Mutating a minibinder against inositol-phosphate phosphatase

The target, inositol-phosphate phosphatase from a Betaproteobacteria bacterium: MASITSRYIVAQKIARKAGELAHDFFIRRRSLAIEAKGAQNYVTQADRTVEQLIFDELRREFPSDALLGEESASSFTASEDRVWVIDPVDGTHNFLRGARYYCVSIAYVEKGRREIGVVFDPEHDELFHAR

The starting binder, 64 residues long: MKTLAEAIKEAFKLNKKLLKKFKKKAENNEDVDKKSKKRFLEQAEQAYGKFFNSKAFKKLAKKQ

The binder's first helix lies across the target's strands, near V109, S105, V119 and F128, and reaches the loop bearing Y101. Its second helix meets the target around D90 and H93, and its third lies near L68 and F76. Residues numbered above 64 here are always the target's, and mutations are always the binder's.

Every structure and binding effect here is computed, not measured. Each step mutates the template, meaning the best design so far, and is judged against it.

Q: Binder L18 rests on target G117, V118, V119, F128 and H129, and F40 on D90, G91, Y101 and C103. Would L18E/F40R hurt the binder's grip?

A: Yes, predicted binding is far weaker, and no reliable complex emerges. Both mutations put charge against largely nonpolar surfaces, which is probably costly, but their effects cannot be separated.

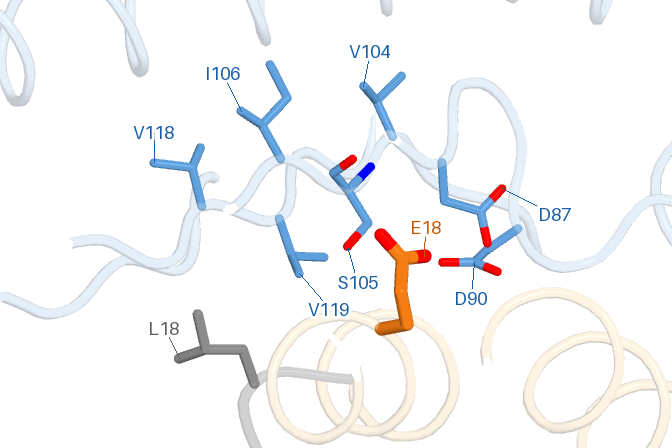
L18E, overlaid on the template's pose, near target V118 and V119, with the old side chain gray, the new one orange and target residues blue. In every panel, a dashed line is a polar contact in that particular model; the text goes by what most predictions agree on, which may be fewer bonds.

Q: Binder L4 only grazes target E80, V83 and V109, while N15 hydrogen bonds to S105 and the backbone of I106. Is L4F/N15G deleterious to binding?

A: Yes, it is predicted to be severely deleterious, leaving the binder's placement uncertain. Glycine removes a side chain from the interface and tends to destabilize helices, while phenylalanine adds bulk at the edge. Either could be responsible.

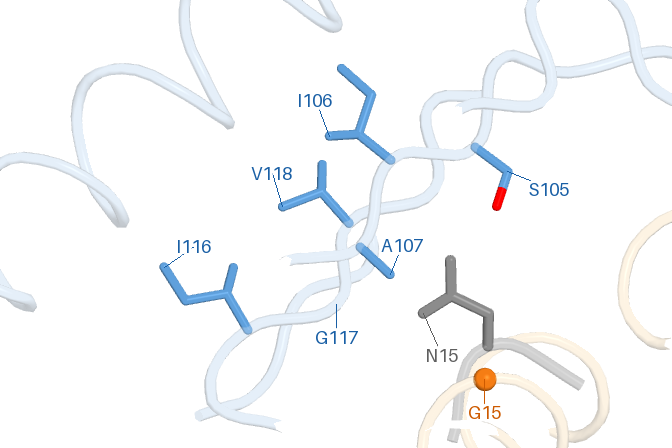
N15G beside target S105, I106 and A107.

Q: Binder K37, on the second helix, brushes target Y101. Does K37R make the binder stickier?

A: No, it is modelled as about equally sticky, and the template stays. Arginine keeps the charge and the glancing contact, so this position likely contributes little. A hydrogen bond from binder Q43 to target H93 disappears without evident cost.

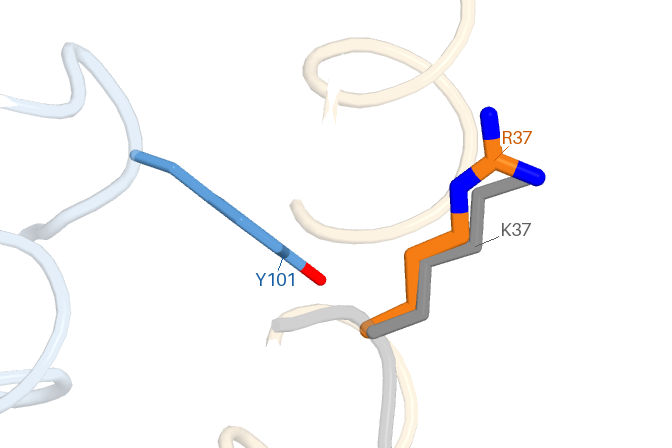
K37R beside target Y101.

Q: Binder F40 lays its ring against target D90, G91, Y101 and C103. Does the F40T variant bind more tightly than the template?

A: No, far less tightly by prediction, with no dependable bound arrangement. This single mutation shows that F40 matters. Threonine is probably too short and polar to fill the ring's place, and it suits helices poorly. Losing F40 could also account for the first step's result.

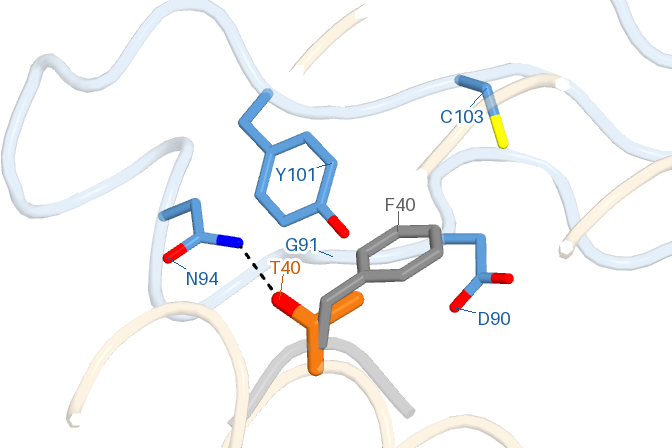
F40T near target D90, G91, Y101 and C103.

Q: Binder F22 nestles among target Y101, Y102, C103, V119, D121 and F128. Would F22V hurt the grip?

A: Yes, it is expected to weaken binding. Valine still touches Y101, C103 and F128 but no longer reaches Y102, V119 or D121, and binder E27 loses hold of Y101. A short, branched side chain seems to underfill this pocket.

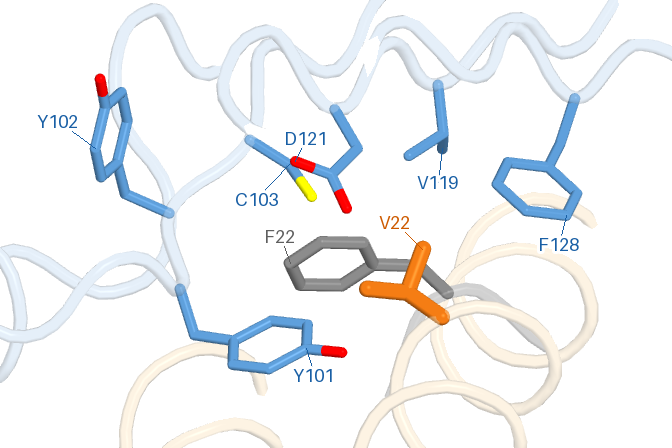
F22V among target Y101, C103, V119 and F128.

Q: Binder L14 sits against target A130, and E27 both touches and hydrogen bonds to Y101. Is L14Q/E27R deleterious?

A: Yes, strongly so in the prediction, which finds no convincing way to dock the binder. Glutamine makes a nonpolar contact polar, and arginine reverses a charge near the loop that carries target R100. Both are plausible causes.

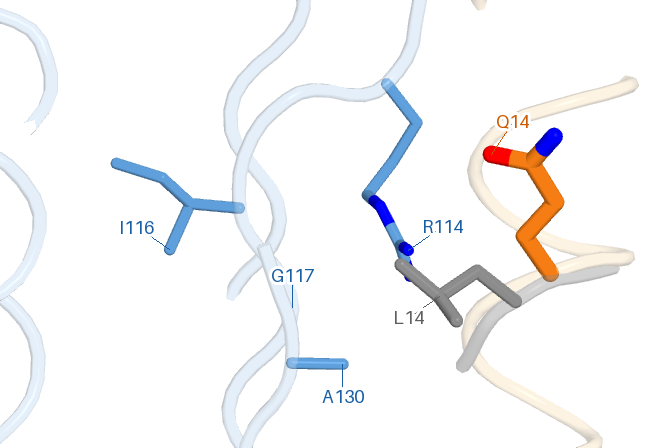
L14Q near target R114, G117 and A130.

Q: Binder L18 covers target G117 to V119, and F22 lies by Y101, with both touching F128. Does L18H/F22Y make the binder stickier?

A: No, it is predicted to be much less sticky, and the complex is poorly defined. Each mutation brings a polar group into a closely packed region, where it may lose water without finding a partner. Neither can be blamed individually.

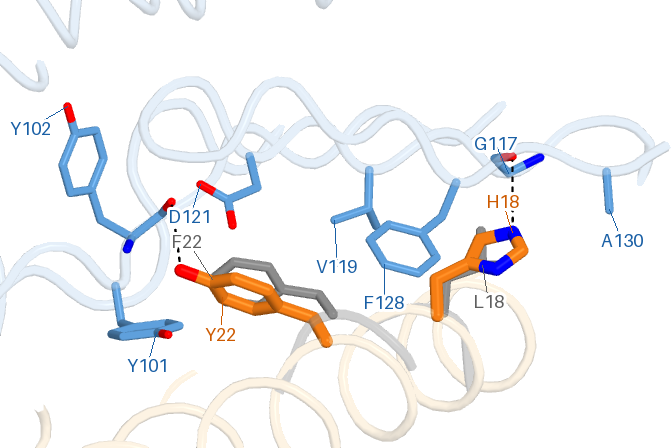
L18H/F22Y near target Y101, V119, D121 and F128.

Q: Binder L14 meets target A130, and one helical turn later L18 meets V119, F128 and their neighbors. Does L14F/L18I bind more tightly than the template?

A: No, computed binding falls steeply, and no trustworthy placement is found. Both residues remain hydrophobic, so shape probably matters here. The larger ring or isoleucine's branch near the backbone may keep the helix from seating.

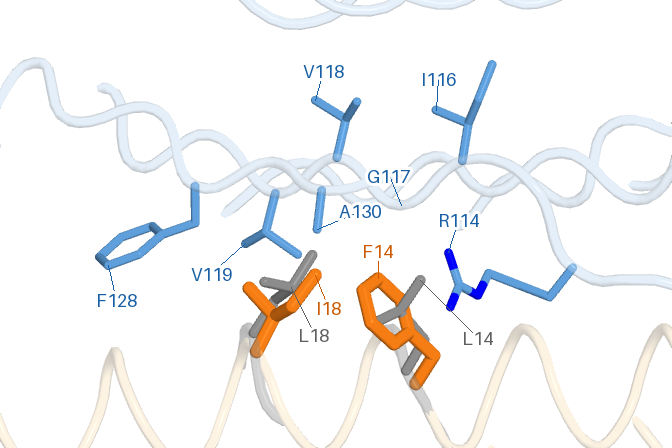
L14F/L18I near target G117, V119, F128 and A130.

Q: Binder L4 makes only slight contact near target E80 and V109, while F22 occupies the pocket between Y101 and F128. Would L4Q/F22M hurt the grip?

A: No, it is predicted to improve it, and this variant becomes the template. Q4 hydrogen bonds to the target backbone at E80, D81, K111 and G112, apparently tying down the start of the helix. M22 keeps Y101, C103, D121 and F128 within reach, as suits a long, flexible, nonpolar side chain. Binder E10 also gains contact with target R114, while E27 leaves Y101. How the two mutations share the credit is unknown.

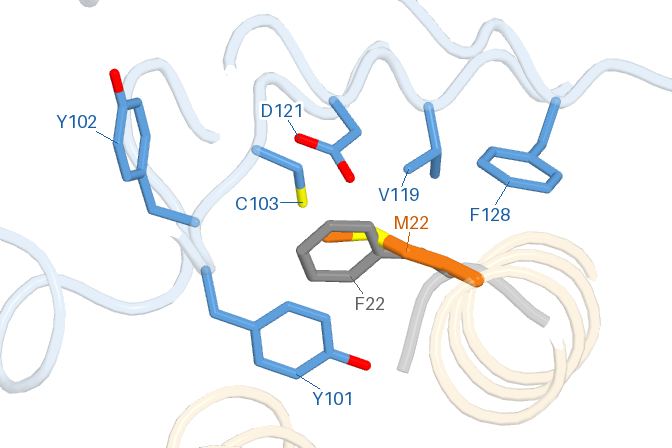
F22M among target Y101, C103, D121 and F128.

Q: Binder E10 leans on target R114, and A44 scarcely reaches D90. Is E10Q/A44R deleterious?

A: Yes, the predicted loss is large. R44 forms salt bridges with target D87 and D90, but Q10 leaves R114 and only skims E115, and binder Q4 loses its bonds to D81 and G112. The bulky arginine may shift the binder, or the lost charge at position 10 may matter. New salt bridges do not guarantee a better design.

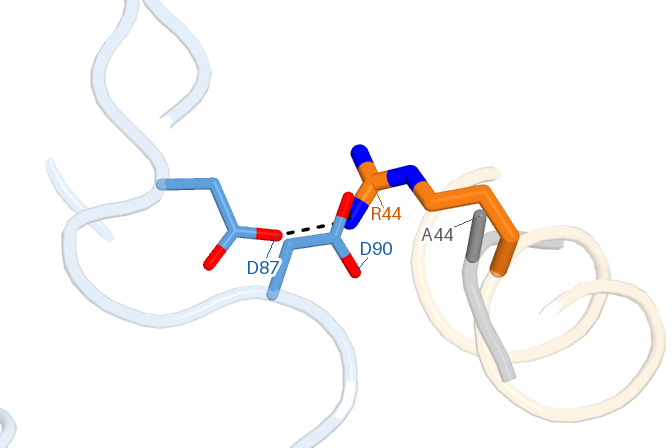
A44R beside target D87 and D90.

Q: Binder S36 hydrogen bonds to target R97 and, through its backbone, to N94, while F51 lies on L68 and V85. Does S36E/F51I make the binder stickier?

A: No, modelled stickiness is about the same, so neither mutation is kept. E36 retains the backbone bond and touches N94 and A99, but drops the bond to R97. I51 contacts L68, G69 and E70. Elsewhere binder Y48 gains a bond to target S105 and binder D33 loses its salt bridge to R97, so gains and losses may cancel.

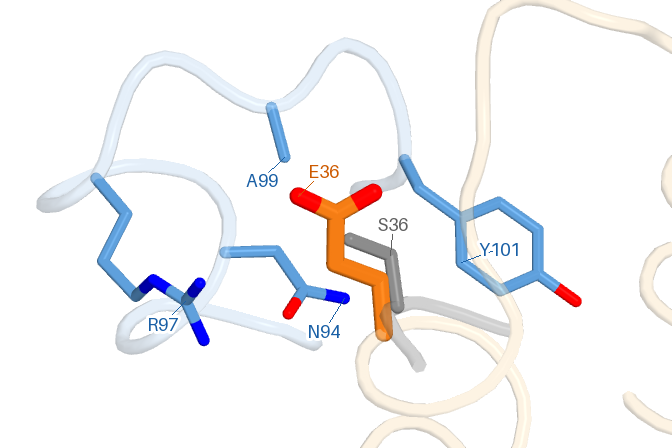
S36E near target N94, R97 and A99.

Q: Binder N15 donates or accepts hydrogen bonds at target S105 and the backbone of I106. Does N15L bind more tightly than the template?

A: Yes, it is predicted to bind more tightly and becomes the template. Leucine gives up those bonds and settles against S105, A107 and G117, while binder L14 gains contact with G117. These small target residues probably leave room for a hydrophobic side chain, whose burial outweighs the lost bonds. Leucine also favors helices more than asparagine does.

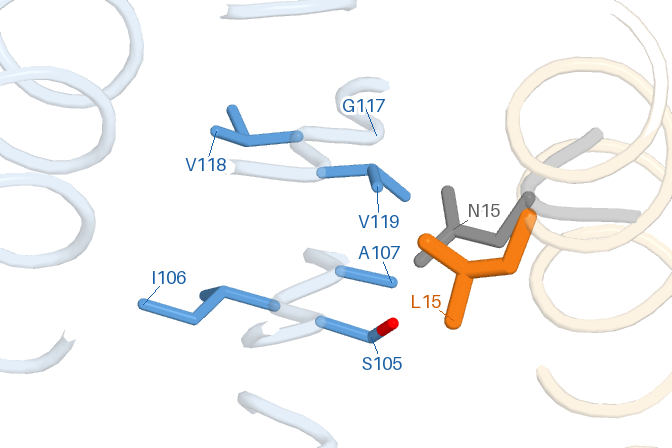
N15L near target S105, A107 and G117.

Q: Binder L19 presses on target V119. Would L19E hurt the grip?

A: Yes, it is expected to weaken binding greatly. Glutamate still touches V119, reaches C103 and hydrogen bonds to S105, but its negative charge lands close to target D87 and D90. Repulsion and the cost of burying a charge likely overwhelm the added contacts.

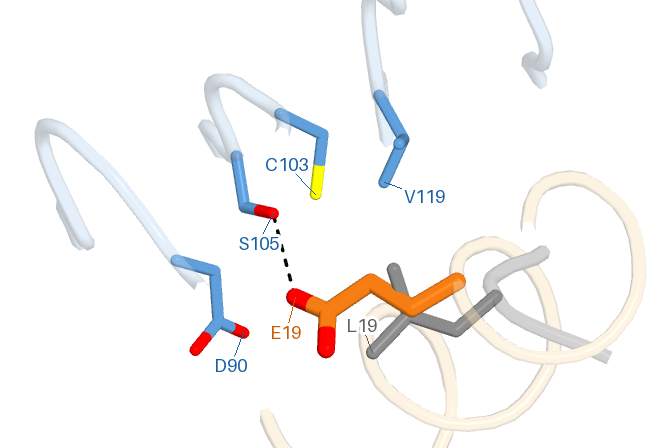
L19E near target D90, C103, S105 and V119.

Q: Binder A7 tucks against target V109, G112 and R113. Is A7G deleterious?

A: No, it is predicted to be neutral, and the template is unchanged. Glycine makes only faint contact with V109, G112 and R114, which suggests that alanine's methyl group adds little.

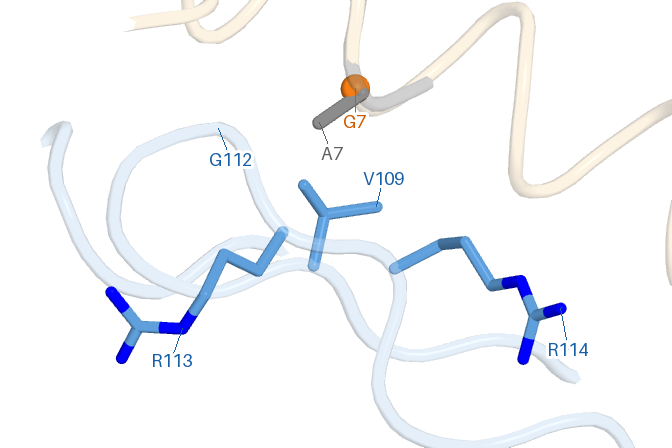
A7G near target V109, G112, R113 and R114.

Q: Binder A44 sits just within reach of target D90. Does A44V make the binder stickier?

A: No, it is computed to be about equally sticky, so alanine stays. Valine fits against D90, but a nonpolar group probably gains little from an acidic neighbor.

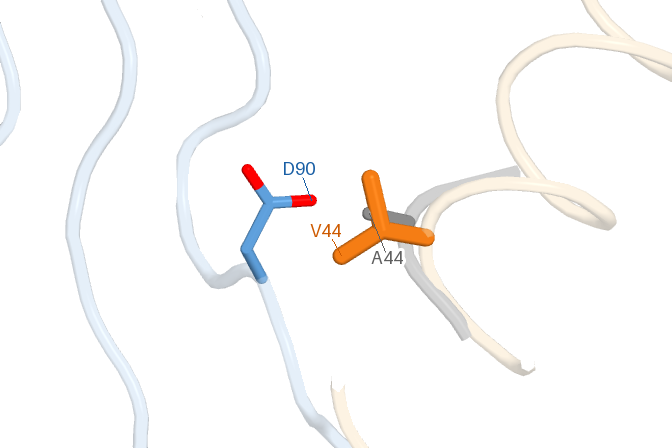
A44V beside target D90.

Q: Binder M22 contacts target Y101, C103, D121 and F128. Does M22N bind more tightly than the template?

A: No, less tightly in the model. Asparagine hydrogen bonds to Y101 and D121 and still touches F128, but loses C103. Together with the valine result, this suggests that the pocket rewards nonpolar bulk and reach more than hydrogen bonds.

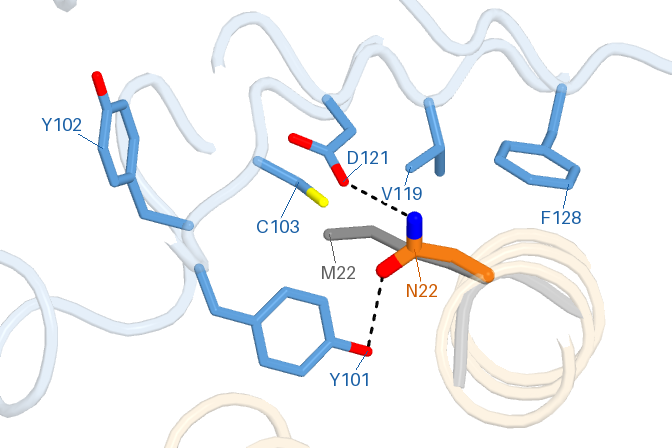
M22N among target Y101, C103, D121 and F128.

The best design overall carries L4Q/N15L/F22M. It is predicted to bind far better than the start, with a confidently modelled interface.

Its sequence is: MKTQAEAIKEAFKLLKKLLKKMKKKAENNEDVDKKSKKRFLEQAEQAYGKFFNSKAFKKLAKKQ

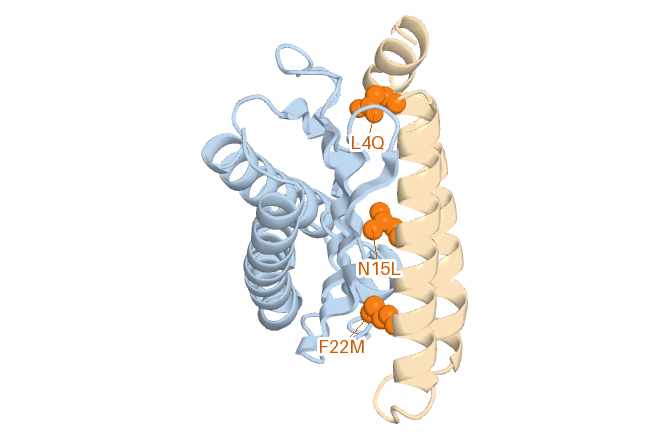
The final complex, with the target pale blue, the binder pale orange and the side chains that differ from the start as orange spheres.

The predictions favor a hydrophobic face on the binder's first helix, laid over the target's strands from S105 and A107 to V119, F128 and A130. Leucine suits binder positions 15 and 19, and also appears to suit 14 and 18, though those were changed only in pairs of mutations. Position 22 favors a large nonpolar side chain, methionine or phenylalanine, between target Y101 and F128. On the second helix, F40 is best kept against target Y101 and C103. At the edge, glutamine at position 4 can bond to the target's loop backbone, although its benefit is seen only alongside M22. Binder positions 7, 37 and 44 tolerate modest changes, as do 36 and 51 together.

The predictions argue against shortening the side chains at 22 or 40, placing an acid near target D87 and D90, and trading the central hydrophobic contacts for polar ones, even when new hydrogen bonds result.